Researcher: The target is a DinB-like domain-containing protein from Bacteroidota: MKTALNQQLQTLNDSLDALFADLAQHSSAVLNSPPAPDSWSPMQVLHHLLLSEKYSRLYCEKKLSHQPELTQAGVGTWFRTKLVRWYLLSPLKFKAPPGISGEALPASDELPNVIAQYHAERENFQAFLNELPDEYLDKEVYKHPFGGRLTIGGMMTFFTAHFENHRRQIYRALR

The starting minibinder is: SKLDFLYKFFGIDPNQPIEELAEEMYDKTEKELGDEPKEAIKKYGLKSEEEFRDIIIEELVKQLNAQ

Predicted structure:
């Protein structure tokens, strides 16, 4: 079971580092320029992604801190994970992604700084997975605003789809 | 609504009773899922594809009523 979670995390890390390599080809001014007045710059999108993953980890750590009795995941849980993925990857829904409104994002930043912060968060997330008791792998630990209660694996599927959706947004902003 | 993207993606007429809407959504999304439902049936110990379908349709009805 944890082998699959570690593979999901490795895929997420590889995708992130590939994005960082591409972004290193752009100036700081370009990375910090919104493509339109009501849009996020590439740097702001990176910070949104980072904060989304960090706060999701912190939510799960708090949820598990008292060894709660949690609902066993079922096929409904599995299906709601599919709905979250489809929503985020749908080409027909180019509205603001969930959780963008109301976040306090740095107005600007330098690429080495966000790289260091994101790598530190991924180390924190790996430690969270290493410490996660096996009994919680099939429990509804995470709460997603659209998808409701999900497993940790479902949360990581959300991370993957969320990252891809915003990766596309970054590349559009850079054109 | 949360499920509006499905109406557009699959060309579903939203002006239907909720149960019929959920059934059409299931039929369209099932085609997109390929063989994944068979693996989910095995993983969650369901007795049949009919039981799987009933559970997903109930979930869709629940999501539609939360709109």
């Amino acid at each position: 079971m944890k082998t699959a979670l570690n593979q999901q995390l490795q895929t997420l890390n590889d995708s992130l580092d590939a994005l960082f390599a591409d972004l290193a080809q752009h100036s700081s001014a370009v990375l910090n320029s919104p493509p339109a007045p009501d849009s996020w710059s590439p740097m702001q999108v990176l910070h949104h992604l980072l904060l989304s993953e960090k706060y999701s980890r912190l939510y799960c750590e708090k949820k598990l801190s008292h060894q709660p009795e949690l609902t066993q995941a079922g096929v409904g849980t599995w299906f709601r994970t599919k709905l979250v993925r489809w929503y985020l990857l749908s080409p027909l829904k180019f509205k603001a992604p969930p959780g963008i409104s109301g976040e306090a994002l740095p107005a600007s930043d330098e690429l080495p700084n966000v790289i260091a912060q994101y790598h530190a968060e991924r180390e924190n997330f790996q430690a969270f997975l290493n410490e996660l008791p096996d009994e919680y792998l099939d429990k509804e630990v995470y709460k997603h605003p659209f998808g409701g209660r999900l497993t940790i694996g479902g949360m990581m599927t959300f991370f993957t789809a969320h990252f891809e959706n915003h990766r596309r947004q970054i590349y559009r902003a850079l054109r | 609504s949360k499920l509006d993207f499905l109406y557009k993606f699959f060309g579903i007429d939203p002006n239907q009773p909720i149960e019929e809407l959920a059934e059409e959504m299931y039929d369209k999304t099932e085609k997109e899922l390929g063989d994944e439902p068979k693996e989910a049936i095995k993983k969650y110990g369901l007795k049949s594809e009919e039981e799987f379908r009933d559970i997903i349709i109930e979930e869709l009805v629940k999501q539609l009523n939360a709109q």

Where do they meet?

Modeller: Mainly along a greasy helical stretch of the target bearing V75, W78, F79, L83 and W86, with charged R80 and K82 alongside and F146 on a nearby loop. The binder has 67 residues; here, every higher number belongs to the target and the rest to the binder. All structures and effects are predicted, with no measurements behind them.

Researcher: What does Y44→N/F52→Y do to predicted binding?

Modeller: Decline, a large one. Both original rings lie against V75 and W78, and this candidate has no reliable placement. Shrinking one and adding a hydroxyl to the other probably spoils that nonpolar fit.

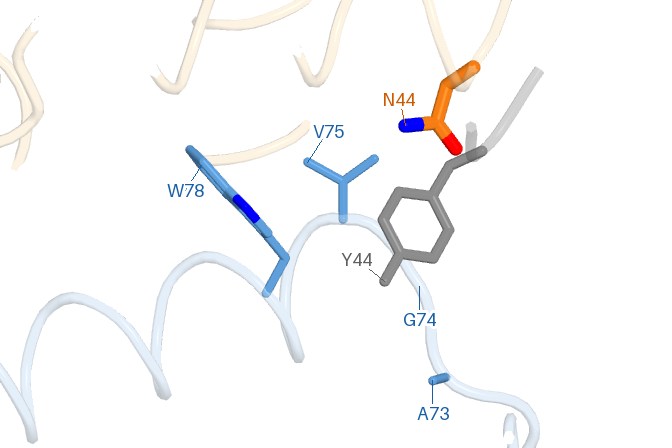
Y44→N, old side chain gray and new orange, with target A73, G74, V75 and W78 in blue. Dashes in these pictures mark polar contacts in a single prediction; a bond that most other predictions lack is treated as absent in the text.

Researcher: How does E32→M/Q63→M change affinity?

Modeller: It is predicted to rise. Position 32 stays against W86, while 63 goes from grazing R80 to nestling against L83 and F146. Flexible, nonpolar methionine plausibly suits both spots, though neither swap can be credited alone. This becomes the current lead.

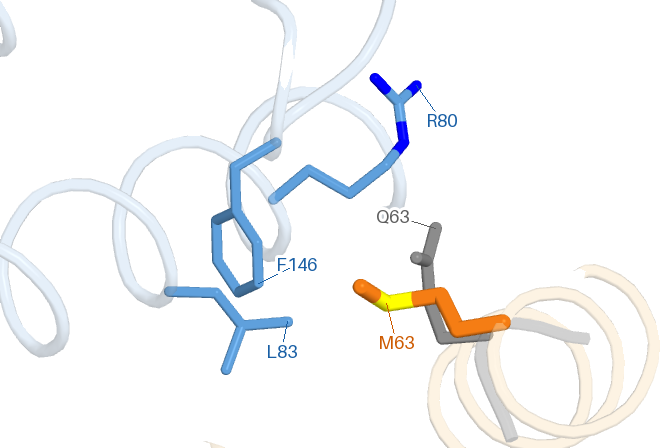
Q63→M with target R80, L83 and F146.

Researcher: Does K2→L/F10→W loosen the binder's hold?

Modeller: No, the modelled hold is about the same. L2 gives up lysine's hydrogen bond to the P145 backbone but reaches L83 and Y87, and W10 leans more fully on W86. F9 and T29 lose W86, so gains and losses may cancel. Neither swap is kept.

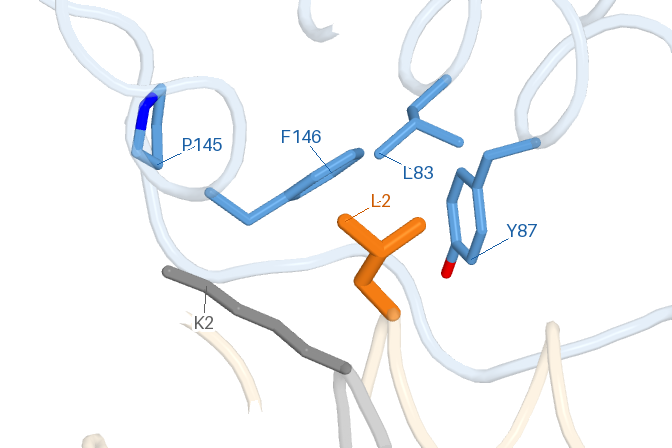
K2→L with target L83, Y87, P145 and F146.

Researcher: Your short verdict on F52→D/I56→V?

Modeller: A steep predicted decline. In the current lead, F52 covers V75 and W78 while I56 meets F79; the candidate finds no dependable pose. A carboxylate beside a shortened side chain probably matches this oily patch poorly.

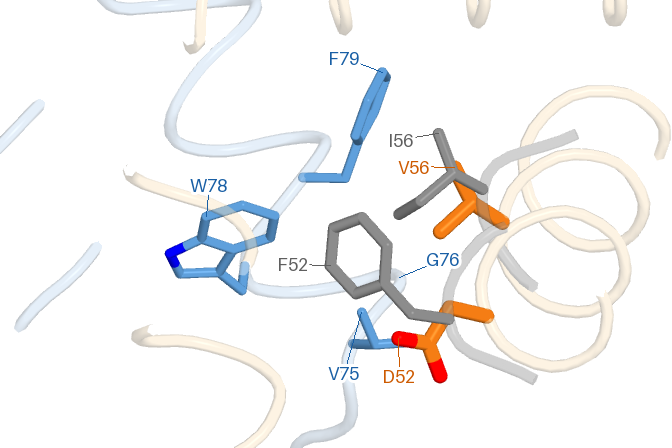
F52→D/I56→V with target V75, G76, W78 and F79.

Researcher: What happens to affinity with L46→S/I56→M?

Modeller: It is expected to fall sharply. L46 rests on V75 and I56 on F79 beforehand, but no trustworthy arrangement emerges afterwards. Small, polar serine may leave V75 uncovered, though methionine could also contribute.

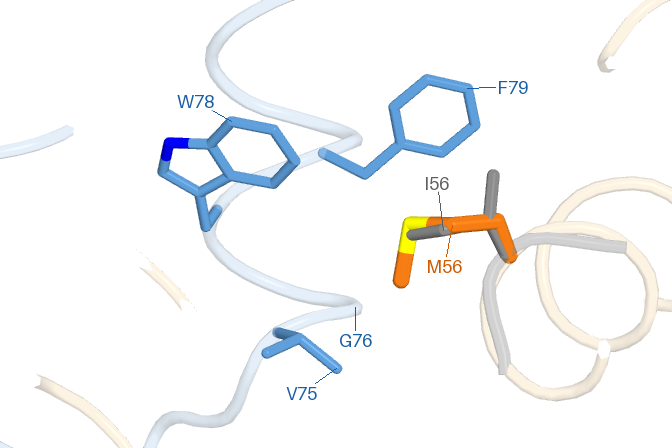
I56→M with target V75, G76, W78 and F79.

Researcher: Does E36→N/L46→I weaken the grip?

Modeller: Yes, the predicted grip is far weaker. N36 still touches W78 but loses glutamate's salt bridge to K82, and I46 lacks leucine's steady contact with V75. Either the missing charge or the altered branching could be responsible.

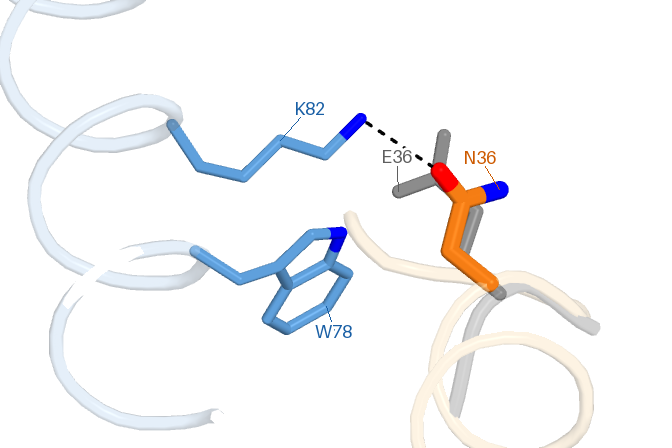
E36→N with target W78 and K82.

Researcher: Sum up L46→F/I56→M.

Modeller: A large computed decline. F46 keeps V75, and M56 adds V75 to its F79 contact, but the binder shifts, with K2 leaving F146 and F5 leaving Y87. The new side chains may not fit the earlier seating.

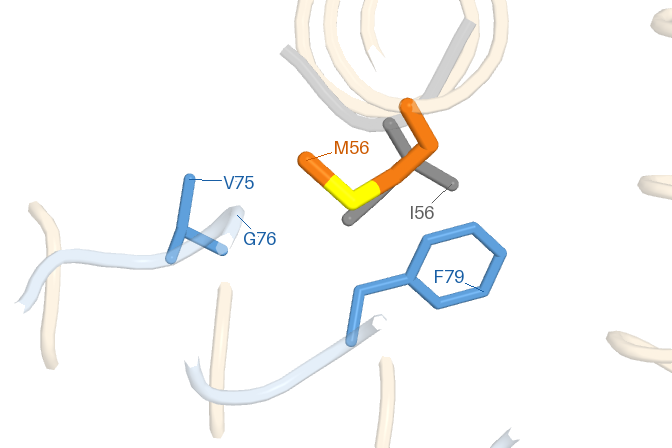
I56→M with target V75, G76 and F79.

Researcher: How does L33→M/A40→M affect affinity?

Modeller: It probably leaves predicted affinity unchanged. Both positions stay on W78, while 33 loses W86 and Y44 comes off W78. Methionines seem tolerable around this tryptophan, but the current lead stands.

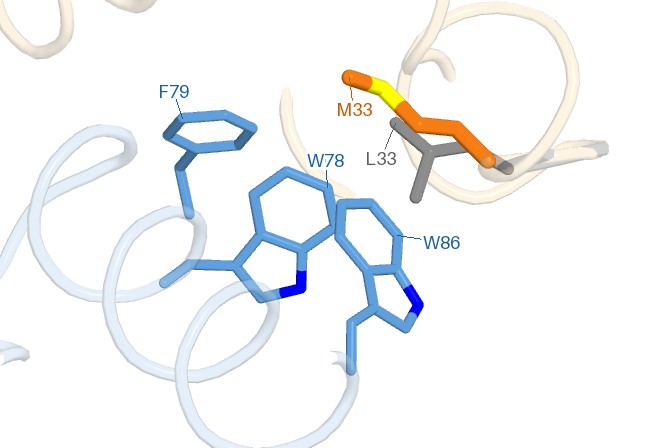
L33→M with target W78, F79 and W86.

Researcher: Is the hold reduced by K8→R/I55→V?

Modeller: No, it is computed to stay much the same. Position 8 trades F94 for L92, and V55 retains isoleucine's contact with V75. Each swap preserves its chemical character, which may explain the tolerance. Neither carries forward.

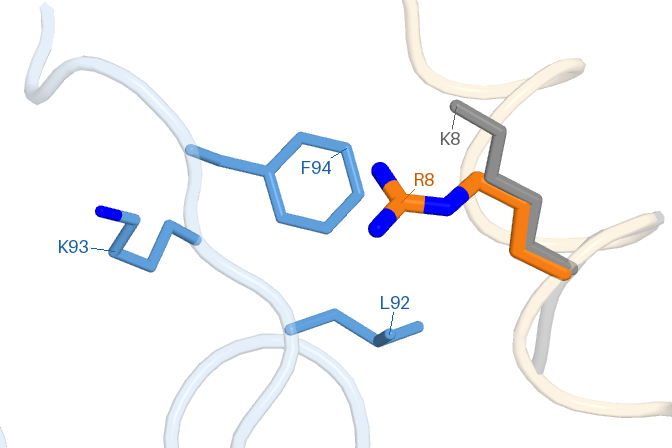
K8→R with target L92, K93 and F94.

Researcher: A verdict on K8→E/L60→T?

Modeller: Decline, in the prediction. E8 leaves F94 and only brushes L92, while T60 scarcely reaches F79, which leucine covered. M63 also loses F146. Shorter, more polar side chains likely bury less of this surface.

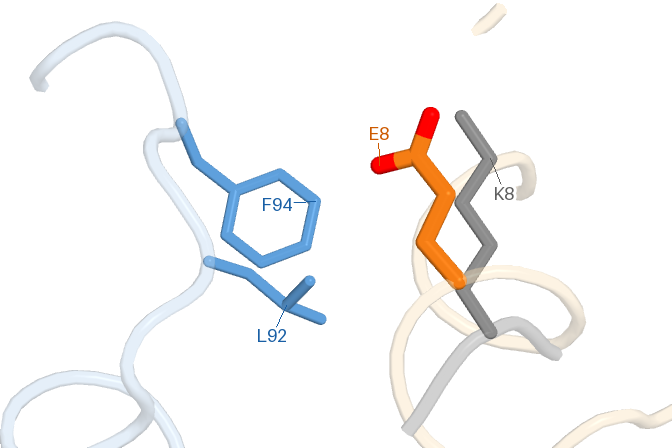
K8→E with target L92 and F94.

Researcher: What does D4→N/E36→F do to affinity?

Modeller: It lowers modelled affinity greatly. Position 4 just skims F94 either way. F36 lies against W78 and K82 but cannot form glutamate's salt bridge, suggesting that packing is no substitute for the charge pair.

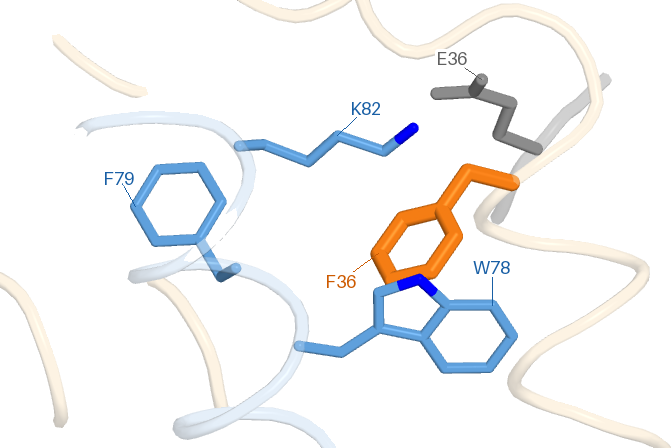
E36→F with target W78, F79 and K82.

Researcher: Does E36→Q/I56→L lessen the hold?

Modeller: Yes, the expected hold is reduced. Q36 keeps W78 and replaces the K82 salt bridge with a hydrogen bond. L56 touches V75 as well as F79, while K2 loses F146. A neutral partner may satisfy K82 only partly, though the swaps aren't separated.

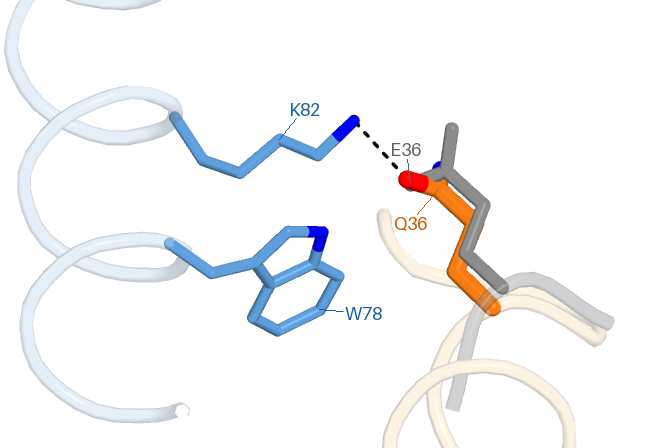
E36→Q with target W78 and K82.

Researcher: Briefly, the consequence of Y44→Q/I55→N?

Modeller: A major predicted decline. Q44 gains a hydrogen bond to the V75 backbone but loses tyrosine's contact with W78. N55 remains beside V75, and M63 slips off F146. Amides are probably poor replacements for a ring and a hydrocarbon around valine.

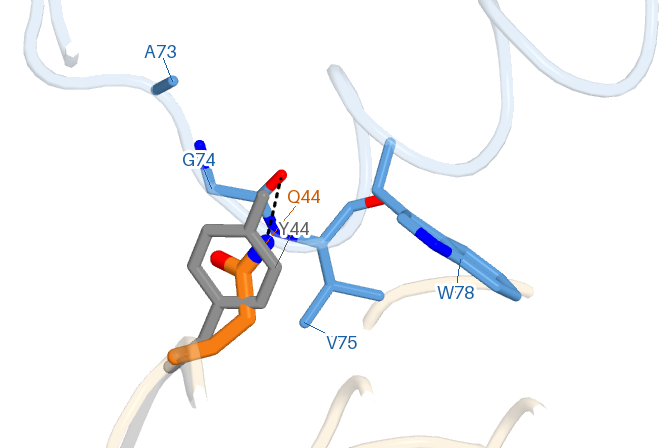
Y44→Q with target A73, G74, V75 and W78.

Researcher: How does affinity respond to I12→V/T29→A?

Modeller: Computed affinity rises. Loop position 12 has no lasting target contact before or after, and A29 meets F79 and W86 as threonine did. Elsewhere, F10 settles onto L83 and W86, and I56 onto V75. Trimming may let the surfaces fit more closely, through either swap or both. This is now the current lead.

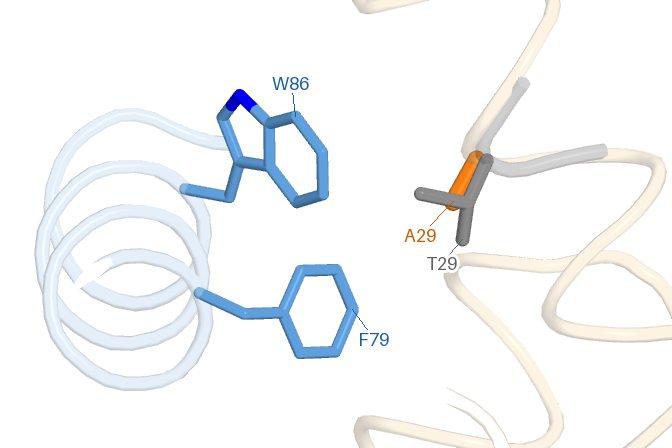
T29→A with target F79 and W86.

Researcher: Does K2→P/Y44→L reduce the grip?

Modeller: Yes, the modelled grip weakens. P2 keeps F146 but loses the hydrogen bond to P145, and L44 keeps G74 and V75 but misses W78. Either loss could matter; being nonpolar may not suffice at 44.

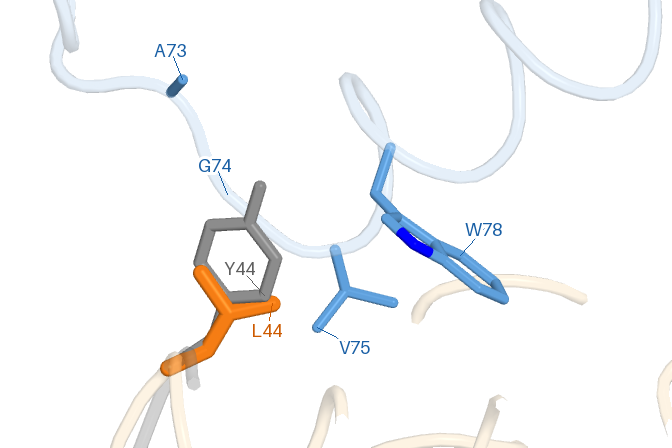
Y44→L with target A73, G74, V75 and W78.

Researcher: And L33→H/F52→K?

Modeller: Decline, as modelled. H33 preserves leucine's contacts with W78, K82 and W86. K52 keeps V75 but loses W78, as does E36. More polar surroundings probably suit that tryptophan less well.

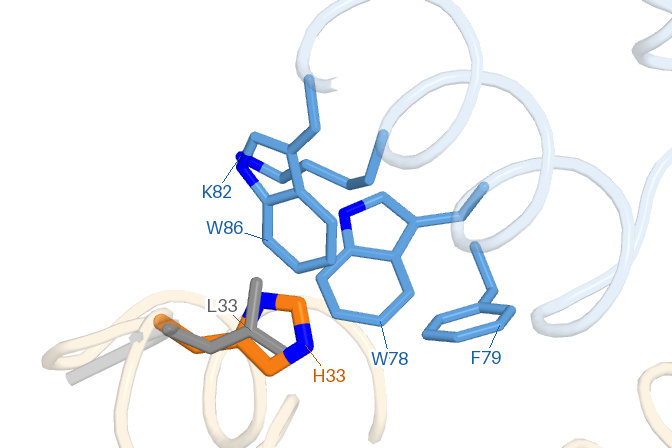
L33→H with target W78, F79, K82 and W86.

Researcher: How does F9→M/I56→E alter affinity?

Modeller: It is predicted to drop steeply. F9 sits against W86, S90 and L92, and I56 against V75 and F79, whereas the candidate cannot be placed with confidence. Burying a charge at 56 is a likely cost, perhaps compounded by losing the ring at 9.

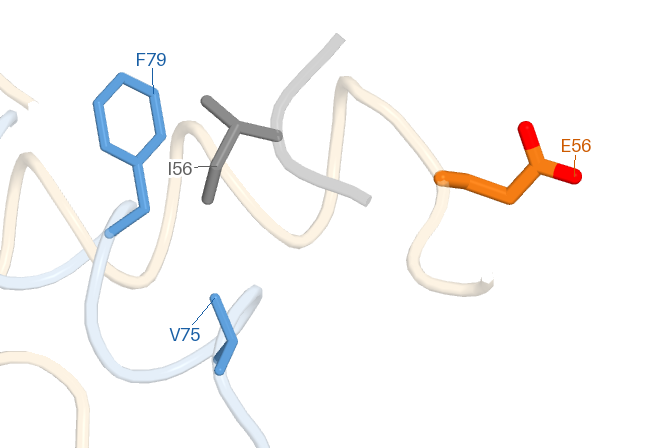
I56→E, laid onto the earlier design's pose, with target V75 and F79.

Researcher: Which design comes out best overall?

Modeller: The one carrying I12→V/T29→A/E32→M/Q63→M. Its predicted binding is far better than the start's, and its interface is confidently modelled: SKLDFLYKFFGVDPNQPIEELAEEMYDKAEKMLGDEPKEAIKKYGLKSEEEFRDIIIEELVKMLNAQ

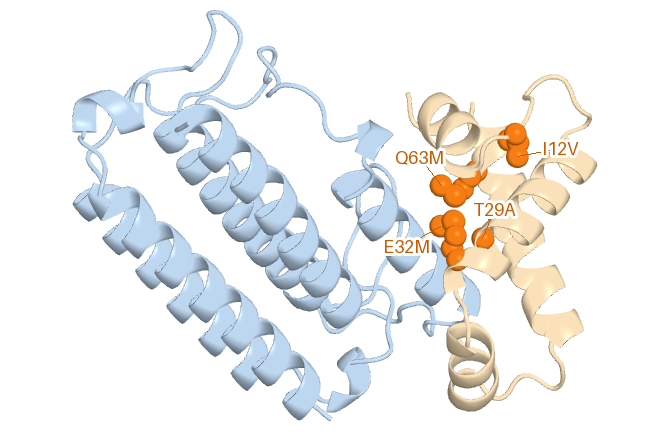
The final complex, target pale blue and binder pale orange, with side chains that differ from the start as orange spheres.

Researcher: So what does this target want from a binder?

Modeller: The predictions favor a close-fitting hydrophobic face with acidic partners for the target's positive charges. That means aromatic Y44 and F52 over V75 and W78, with aliphatic L46, I55, I56 and L60 along V75 and F79. F5, F9 and F10 gather around W86, joined by small A29 and nonpolar M32 and L33, while M63 spans L83 and F146. E36 pairs with K82, and E59 with R80.

They disfavor removing the charge at 36, giving up the rings at 44 or 52, and adding polar or charged groups to the V75, W78 and F79 patch. Shape seems to count too, since even the candidates with nonpolar replacements for L46 fare much worse. Because the swaps come in pairs, each preference at a single position remains an inference.